# Shaping a nanobody against a HicB family antitoxin

An aspartate sits on a β-strand of the target, a HicB family antitoxin from Gammaproteobacteria, with its backbone open to hydrogen bonding. Alongside runs a helix carrying both hydrophobic and charged side chains. All structures here are computed, as is every judgment that a change strengthens, weakens or preserves binding; nothing is measured.

Target sequence: MINILKVDGYSAVVNYDPDIDMFRGEFTDLNGSADFYATTIDDLKKEAKISLDTFLTVCKERNIEPIKTYSGRFNTRIPSELHKKLVLIATVQGKSINDFVKQAIEKEIIEAEIT

Starting nanobody: QVQLQESGGGLVQAGGSLRLSCAASGRTISTYTVAWFRQTPGKEREFVAAIIPASGTTLYADSVKGRLTISRGNAKNTVSLQMNVLKPDDTAVYYCAAGVSLKSGDFAYWGQGTQVTVSS

Backbone model:
């Protein structure tokens, strides 16, 4: 099962790797990669903090923004019948396709975070 | 501004031992994951061993388990690779690397490499 660990406002995804009998974590919001390994919960939090702080130090040395940025643009493919319904319903509601999709995404994310 | 320098490579007969050393200058690497990689001409760079900062936990490639030992020095600004029972297949250029992501292989600092040659 995947778990989320928060360190100084950054999020990491943690998975257990049975082949090496260790937890592996990886930060998800960084402009780059930082991972950490541990066998206990206490060590996992320590390793996560060390990994994050070391990543931030490297970013500072290289003048790199540490937070991953997203343009807000992406492409998707949906079935043509669903696309027709999207266009019709958005028009009826007086919304652009972008606004309709944005609101649908917001709703799904909020519901996932409650669960 | 971390510079890594490998040393301790050379020619050794099969069954022999070598101790490689990776020394950092500029900044301490005690909070970095440090790894050894090796490469033969025409092949991809191969993971050998790594040492994790806080816990000091070590990871090894299957091909070297039981024969190689990675460790940090007392000042924690050197990392060593003790290589025992060397085989001709261990012949390669060995690189030291320091970074924050082992699995991605995206290491911030790399050494220039040291040649290890194992004769039969």
């Amino acid at each position: 099962m995947i778990n989320i660990l928060k360190v100084d406002g950054y999020s990491a995804v943690v998975n257990y790797d049975p082949d090496i009998d260790m937890f592996r974590g990886e930060f998800t919001d960084l402009n780059g990669s930082a991972d950490f390994y541990a066998t206990t919960i206490d060590d996992l939090k320590k390793e996560a903090k060390i990994s994050l702080d070391t990543f931030l130090t490297v970013c500072k040395e290289r003048n790199i923004e540490p937070i991953k940025t997203y343009s807000g643009r992406f492409n998707t493919r949906i079935p043509s019948e669903l696309h027709k319904k999207l266009v019709l319903i958005a028009t009826v509601q007086g919304k652009s396709i972008n606004d309709f999709v944005k609101q649908a995404i917001e709703k799904e994310i909020i519901e996932a975070e409650i669960t | 501004q971390v510079q890594l320098q490998e040393s301790g490579g050379g020619l050794v007969q099969a069954g022999g031992s070598l101790r490689l050393s990776c020394a950092a200058s500029g900044r301490t690497i005690s909070t970095y994951t440090v790894a050894w990689f090796r490469q033969t001409p025409g092949k991809e760079r191969e993971f050998v061993a790594a040492i994790i900062p806080a816990s000091g936990t070590t990871l090894y490639a299957d091909s070297v388990k039981g024969r190689l030992t990675i460790s940090r020095g007392n000042a924690k600004n050197t990392v060593s690779l003790q290589m025992n029972v060397l085989k001709p297949d261990d012949t390669a250029v060995y690189y030291c690397a320091a970074g924050v992501s082992l699995k991605s292989g995206d290491f911030a600092y790399w050494g220039q490499g040291t040649q290890v040659t194992v004769s039969s």

Numbering is sequential along each chain, with no antibody scheme. In the starting model, the binder's CDR3 meets that aspartate, Asp35, while CDR1 lies against the target helix around Thr54 and CDR2 reaches target Glu47. Each round makes substitutions in the reference, meaning the best binder so far.

Round 1. The variant is Pro53→Ala, and the predicted verdict is an impaired binder. In CDR2, Pro53 rests on target Ile50; the alanine variant has no reliable pose. Alanine offers less hydrophobic surface and frees a backbone that proline restrains, either of which could matter.

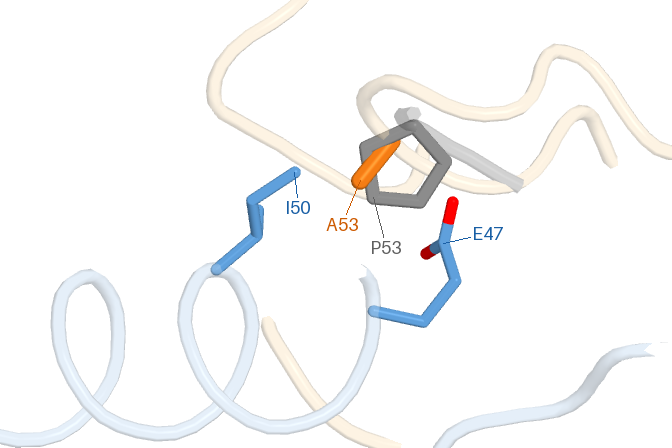
Pro53→Ala near target Glu47 and Ile50, with the old side chain gray, the new one orange and target residues blue. Throughout, dashed lines are the polar contacts of just the one model drawn; the text counts only contacts that most of the models share.

Round 2. With Ser101→Lys, the binder's predicted hold on the target loosens. This CDR3 serine fits against target Ser33 and Ala34, just before the strand. The variant cannot be placed with confidence, but a long, charged side chain may be awkward so near the target backbone.

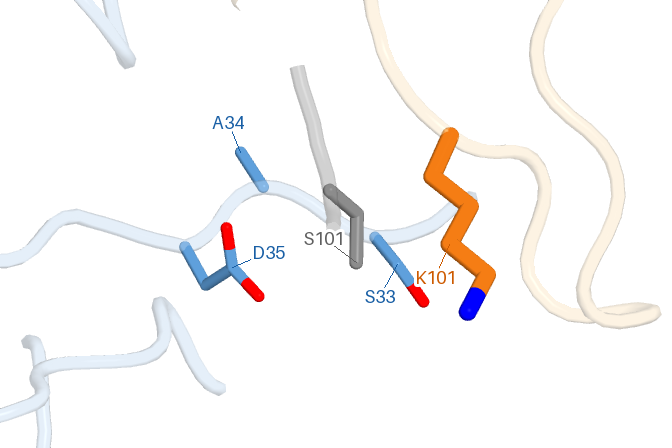
Ser101→Lys, overlaid on the reference pose, with target Ser33, Ala34 and Asp35.

Round 3. Computed against the reference, Tyr32→Asp, Leu102→Tyr and Tyr109→Phe are negative for binding. Originally, Tyr32 in CDR1 covers target Thr54 and Val58, while in CDR3 Leu102 meets target Tyr37 and Tyr109 hydrogen-bonds to target Glu61. The new contacts are uncertain. Aspartate brings charge to a largely nonpolar contact and phenylalanine lacks the hydroxyl, but no substitution can be singled out.

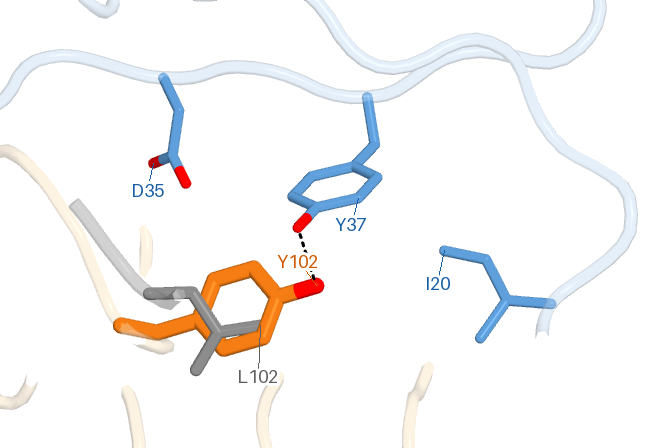
Leu102→Tyr with target Ile20, Asp35 and Tyr37.

Round 4. For Tyr32→Ala, Ser101→Tyr and Ser104→Tyr, the modelled verdict is impaired binding. Alanine removes the ring over target Thr54 and Val58, and two bulky rings replace CDR3 serines near target Ser33, which Ser104 only grazes. No dependable pose emerges, so lost packing and crowding both remain possible causes.

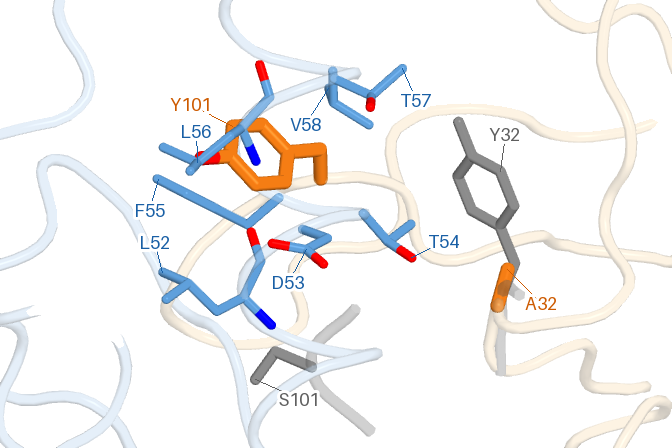
Ser101→Tyr and Tyr32→Ala, overlaid on the reference pose, with target Thr54, Phe55 and Val58.

Round 5. With Tyr32→Phe, Ser101→Asn and Leu102→Lys, the binder's hold is expected to slacken. Position 32 keeps its ring, but position 101 grows beside target Ser33, and a charged residue replaces the leucine against target Tyr37. The complex is too uncertain to show which change matters.

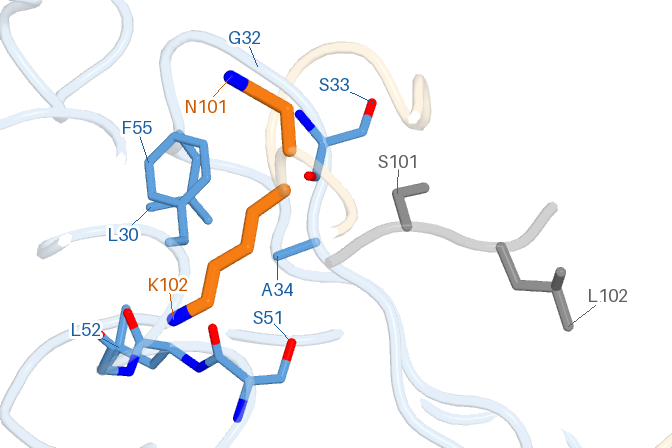
Leu102→Lys and Ser101→Asn, overlaid on the reference pose, with target Ser33, Ala34 and Phe55.

Round 6. Computed alone against the reference, Tyr32→Phe is about flat for binding. Phenylalanine covers target Thr54 and Val58 as tyrosine does, although binder Thr31 loses its contact with target Ile50. The hydroxyl appears dispensable, which points to the CDR3 substitutions as the likelier trouble in round 5. The reference keeps tyrosine.

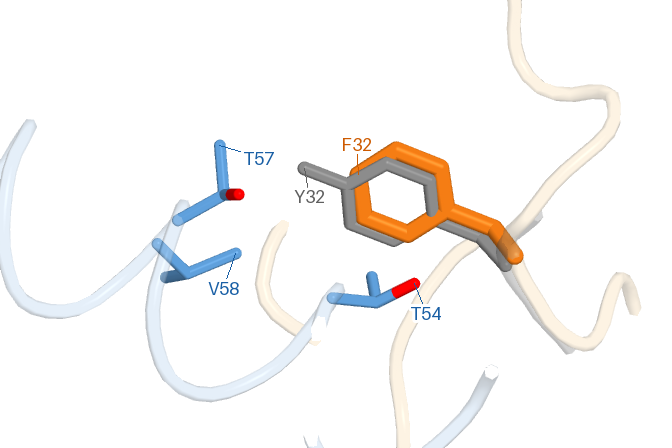
Tyr32→Phe with target Thr54, Thr57 and Val58.

Round 7. Next come Thr31→Ile, Tyr32→Arg and Leu102→Ser; the prediction is an impaired binder. In CDR1, Thr31 hydrogen-bonds to target Thr54 through both backbone and side chain. Isoleucine lacks that hydroxyl, arginine would bring charge toward target Val58, and serine offers target Tyr37 little surface. Without a trustworthy pose, each is only a candidate explanation.

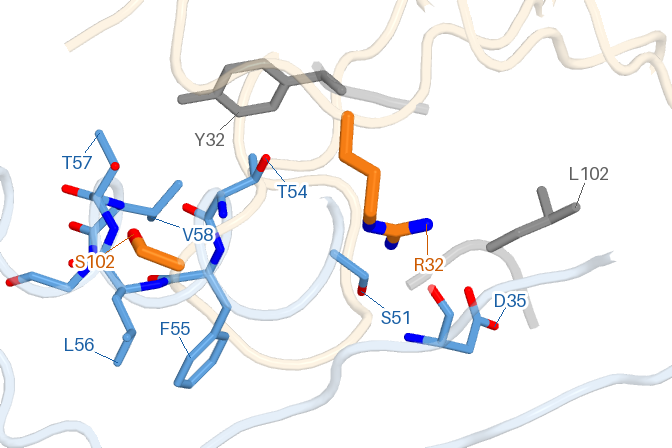
Tyr32→Arg and Leu102→Ser, overlaid on the reference pose, with target Asp35, Thr54 and Val58.

Round 8. With Leu59→Val, Ser101→Ala and Leu102→Asn, the modelled hold weakens. Leu59 in CDR2 touches target Ile20, and Leu102 lies against target Tyr37. Shortening one leucine and making the other polar may erode hydrophobic contact, though the variant's placement is unresolved.

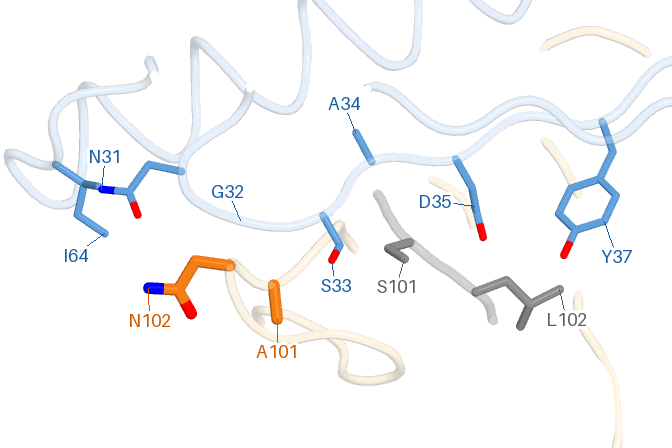
Leu102→Asn and Ser101→Ala, overlaid on the reference pose, with target Ser33, Asp35 and Tyr37.

Round 9. The computed outcome of Pro53→Ile, Leu102→Met and Tyr109→Leu is negative for binding. All three replacements are hydrophobic, yet no convincing pose results. The proline's shape beside target Ile50, the leucine's fit on target Tyr37 or the tyrosine's bond to target Glu61 may be what is missed.

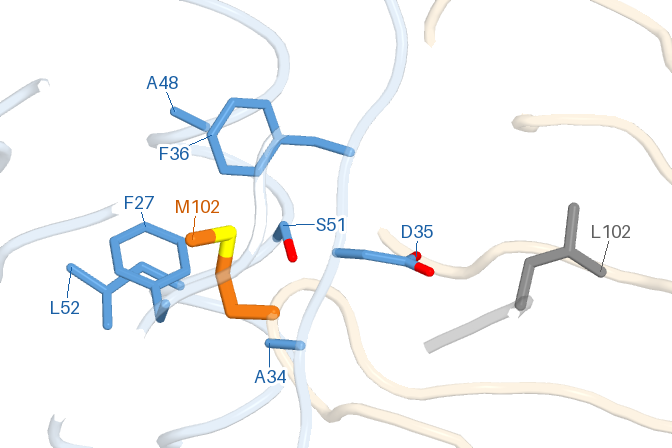
Leu102→Met, overlaid on the reference pose, with target Ala34, Asp35 and Phe36.

Round 10. For Val100→Tyr, the predicted verdict is an impaired binder. Val100 in CDR3 nestles among target Ala34, Thr54 and Phe55 while pairing backbone to backbone with target Asp35, thereby bridging strand and helix. The variant has no clear pose; its ring is plausibly too large for this niche.

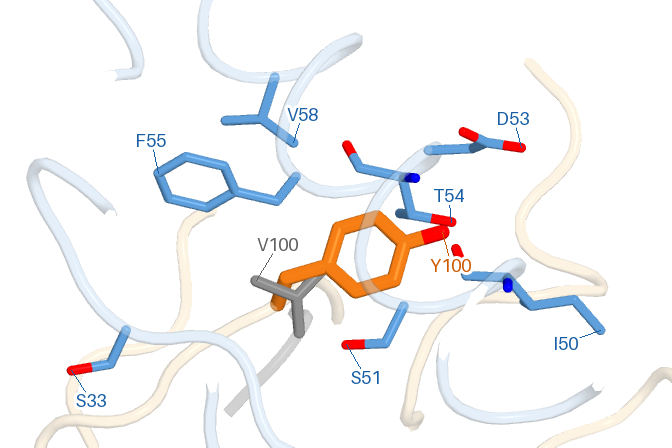
Val100→Tyr, overlaid on the reference pose, with target Ser51, Thr54 and Phe55.

Round 11. With Tyr32→Arg, Thr57→Ile and Ser101→Tyr, the predicted grip loosens. Thr57 in CDR2 contacts target Met22, and the other two residues meet the target's helix and Ser33 loop. The new contacts cannot be trusted. Arg32 and Tyr101 have each appeared in other disfavored combinations, but never alone, so blame remains unassigned.

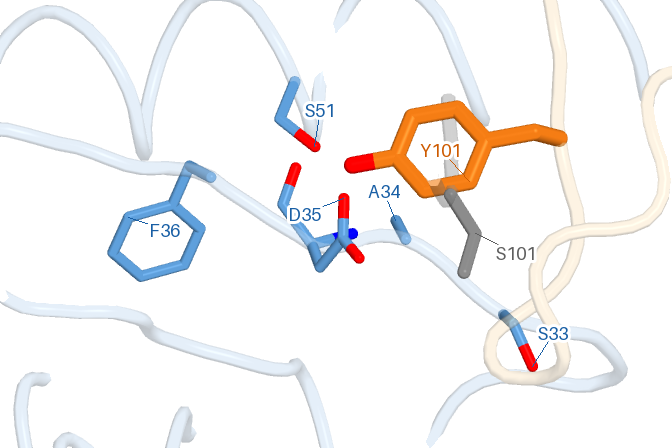
Ser101→Tyr, overlaid on the reference pose, with target Ser33, Ala34 and Asp35.

Round 12. Computed against the reference, still the starting nanobody, Thr31→Asn, Ile52→Leu and Ser55→Thr are strongly positive for binding. In CDR2, Thr55 keeps both of serine's hydrogen bonds to target Glu47 and, one methyl larger, adds packing against target Asp43, Lys46 and Glu47. Leu52 settles on that glutamate, which isoleucine only brushes. Binder Ala54 gains contact with target Lys46 and Ile50, and Leu59 with target Met22, while Ser101 leaves target Ala34. Asn31 retains the backbone bond to target Thr54 but loses the side-chain one. A snugger CDR2 is the likely explanation, although no substitution is isolated. All three carry forward into the new reference.

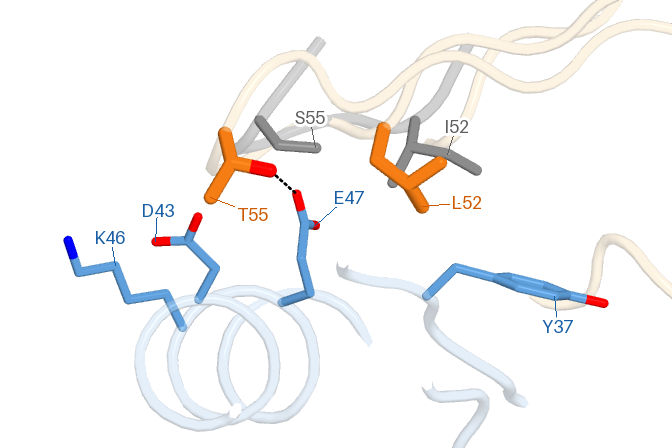
Ser55→Thr and Ile52→Leu with target Tyr37, Asp43, Lys46 and Glu47.

Round 13. The variant is Thr58→Tyr, and the modelled verdict is a severely impaired binder. Either side chain at this CDR2 position merely skims target Met22. Binder Leu59 gains contact with target Ile20, and Ser101 loses a hydrogen bond to target Ser33. These small shifts do not explain so large a decline.

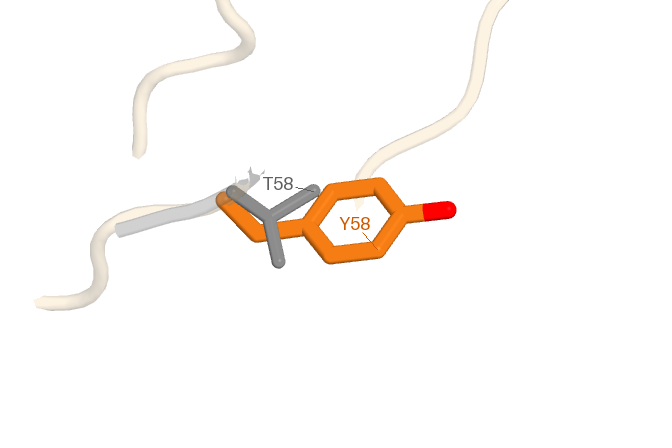
Thr58→Tyr, with no target residue near enough to draw.

Round 14. With Pro53→Lys, Val100→Thr and Leu102→Ser, the predicted hold loosens sharply. Three nonpolar residues, lying against target Ile50, Phe55 and Tyr37 respectively, become charged or polar, and no credible pose remains. Burying polar groups without hydrogen-bond partners is costly, which may account for the combined loss.

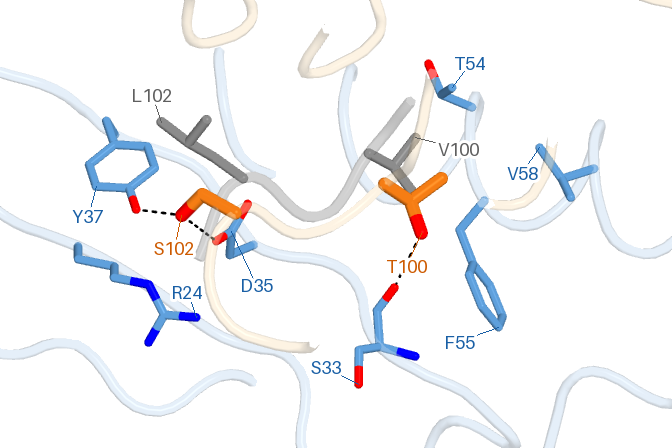
Val100→Thr and Leu102→Ser with target Asp35, Tyr37, Thr54 and Phe55.

Round 15. Computed against the reference, Thr57→Val is strongly negative for binding. Valine, nearly the same shape, still contacts target Met22. Binder Val100 gains a backbone hydrogen bond to target Ser51, while Ser101 loses its bond to target Ser33. The contacts offer no clear cause; perhaps threonine's hydroxyl helps organize CDR2.

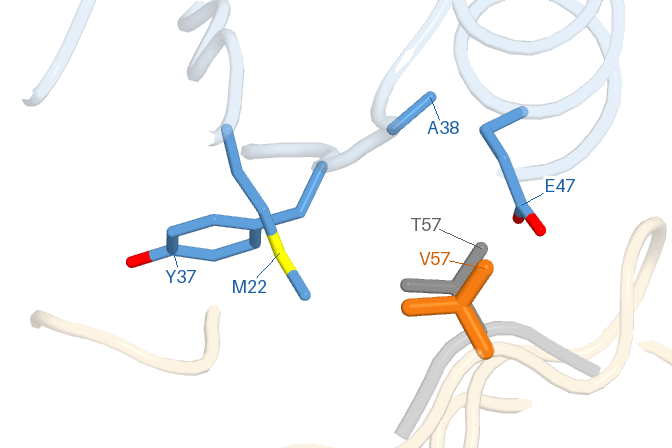
Thr57→Val with target Met22, Tyr37, Ala38 and Glu47.

Round 16. For Ala108→Leu, the predicted verdict is an improved binder. In the reference, this CDR3 alanine makes a backbone hydrogen bond to target Arg62. Leucine trades it for packing on target Val58, and covering that hydrophobic side chain probably repays the loss. The bond from Ser101 to target Ser33 disappears here too, so its loss alone is unlikely to explain rounds 13 and 15. Leu108 joins the reference.

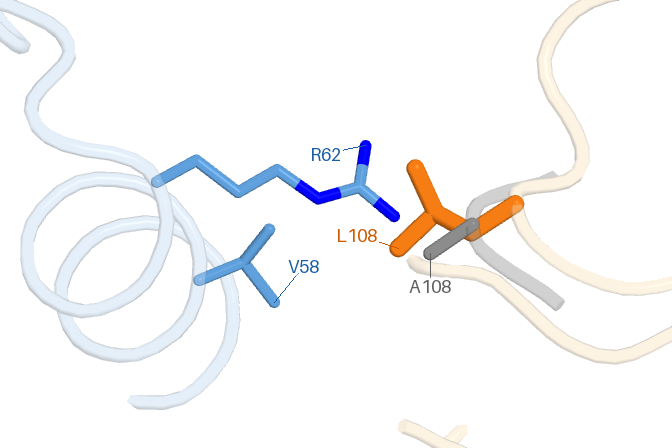
Ala108→Leu with target Val58 and Arg62.

Round 17. With Val100→Tyr, now in the updated reference, the modelled hold loosens greatly. The ring contacts target Ser33, Ala34, Thr54 and Phe55, but the backbone pairing with target Asp35 gives way to a bond to target Ser51. Binder Lys103 gains a salt bridge to that aspartate, while binder Asp106 brings a like charge close to it. Binder Thr55, Leu59 and Ser101 also lose packing. The larger side chain appears to pry CDR3 off the strand, consistent with round 10.

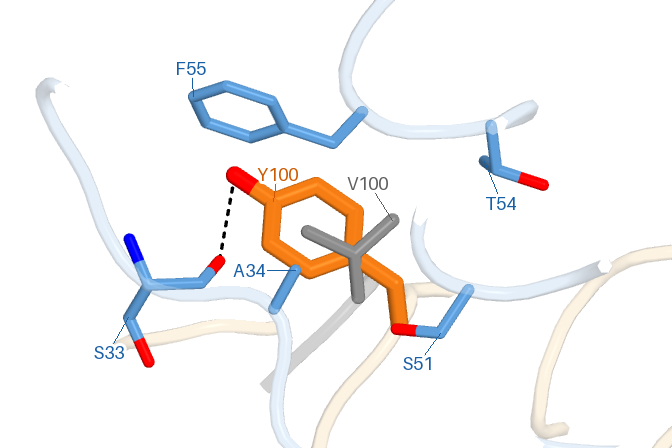
Val100→Tyr with target Ser33, Ala34, Ser51, Thr54 and Phe55.

The best design is the round 16 variant, carrying Thr31→Asn, Ile52→Leu, Ser55→Thr and Ala108→Leu. Its interface is confidently modelled, and it is predicted to bind far better than the start.

Final nanobody: QVQLQESGGGLVQAGGSLRLSCAASGRTISNYTVAWFRQTPGKEREFVAAILPATGTTLYADSVKGRLTISRGNAKNTVSLQMNVLKPDDTAVYYCAAGVSLKSGDFLYWGQGTQVTVSS

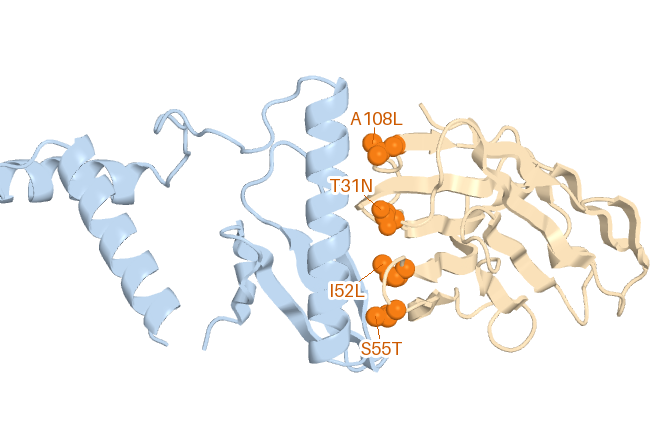
The final complex, with the target pale blue, the binder pale orange and side chains that differ from the start as orange spheres.

Along the target's strand, the predictions favor a compact, nonpolar Val100 that lets the binder backbone pair with target Asp35. They favor a small Ser101 beside it and, on evidence from combinations only, Leu102 against target Tyr37.

Along the helix, they favor Pro53 on target Ile50 and a close CDR2 fit around target Glu47, with Leu52 packing and Thr55 both packing and hydrogen-bonding; those two are tested only together with Asn31. Farther along, target Val58 suits an aromatic ring at binder position 32 and leucine at 108, while binder Arg27 keeps a salt bridge to target Glu61.

The predictions disfavor tyrosine at binder position 100, lysine at 101, alanine at 53 and making several hydrophobic contacts polar at once. They also favor leaving binder Thr57 and Thr58 alone, since both matter more than their modest contacts suggest.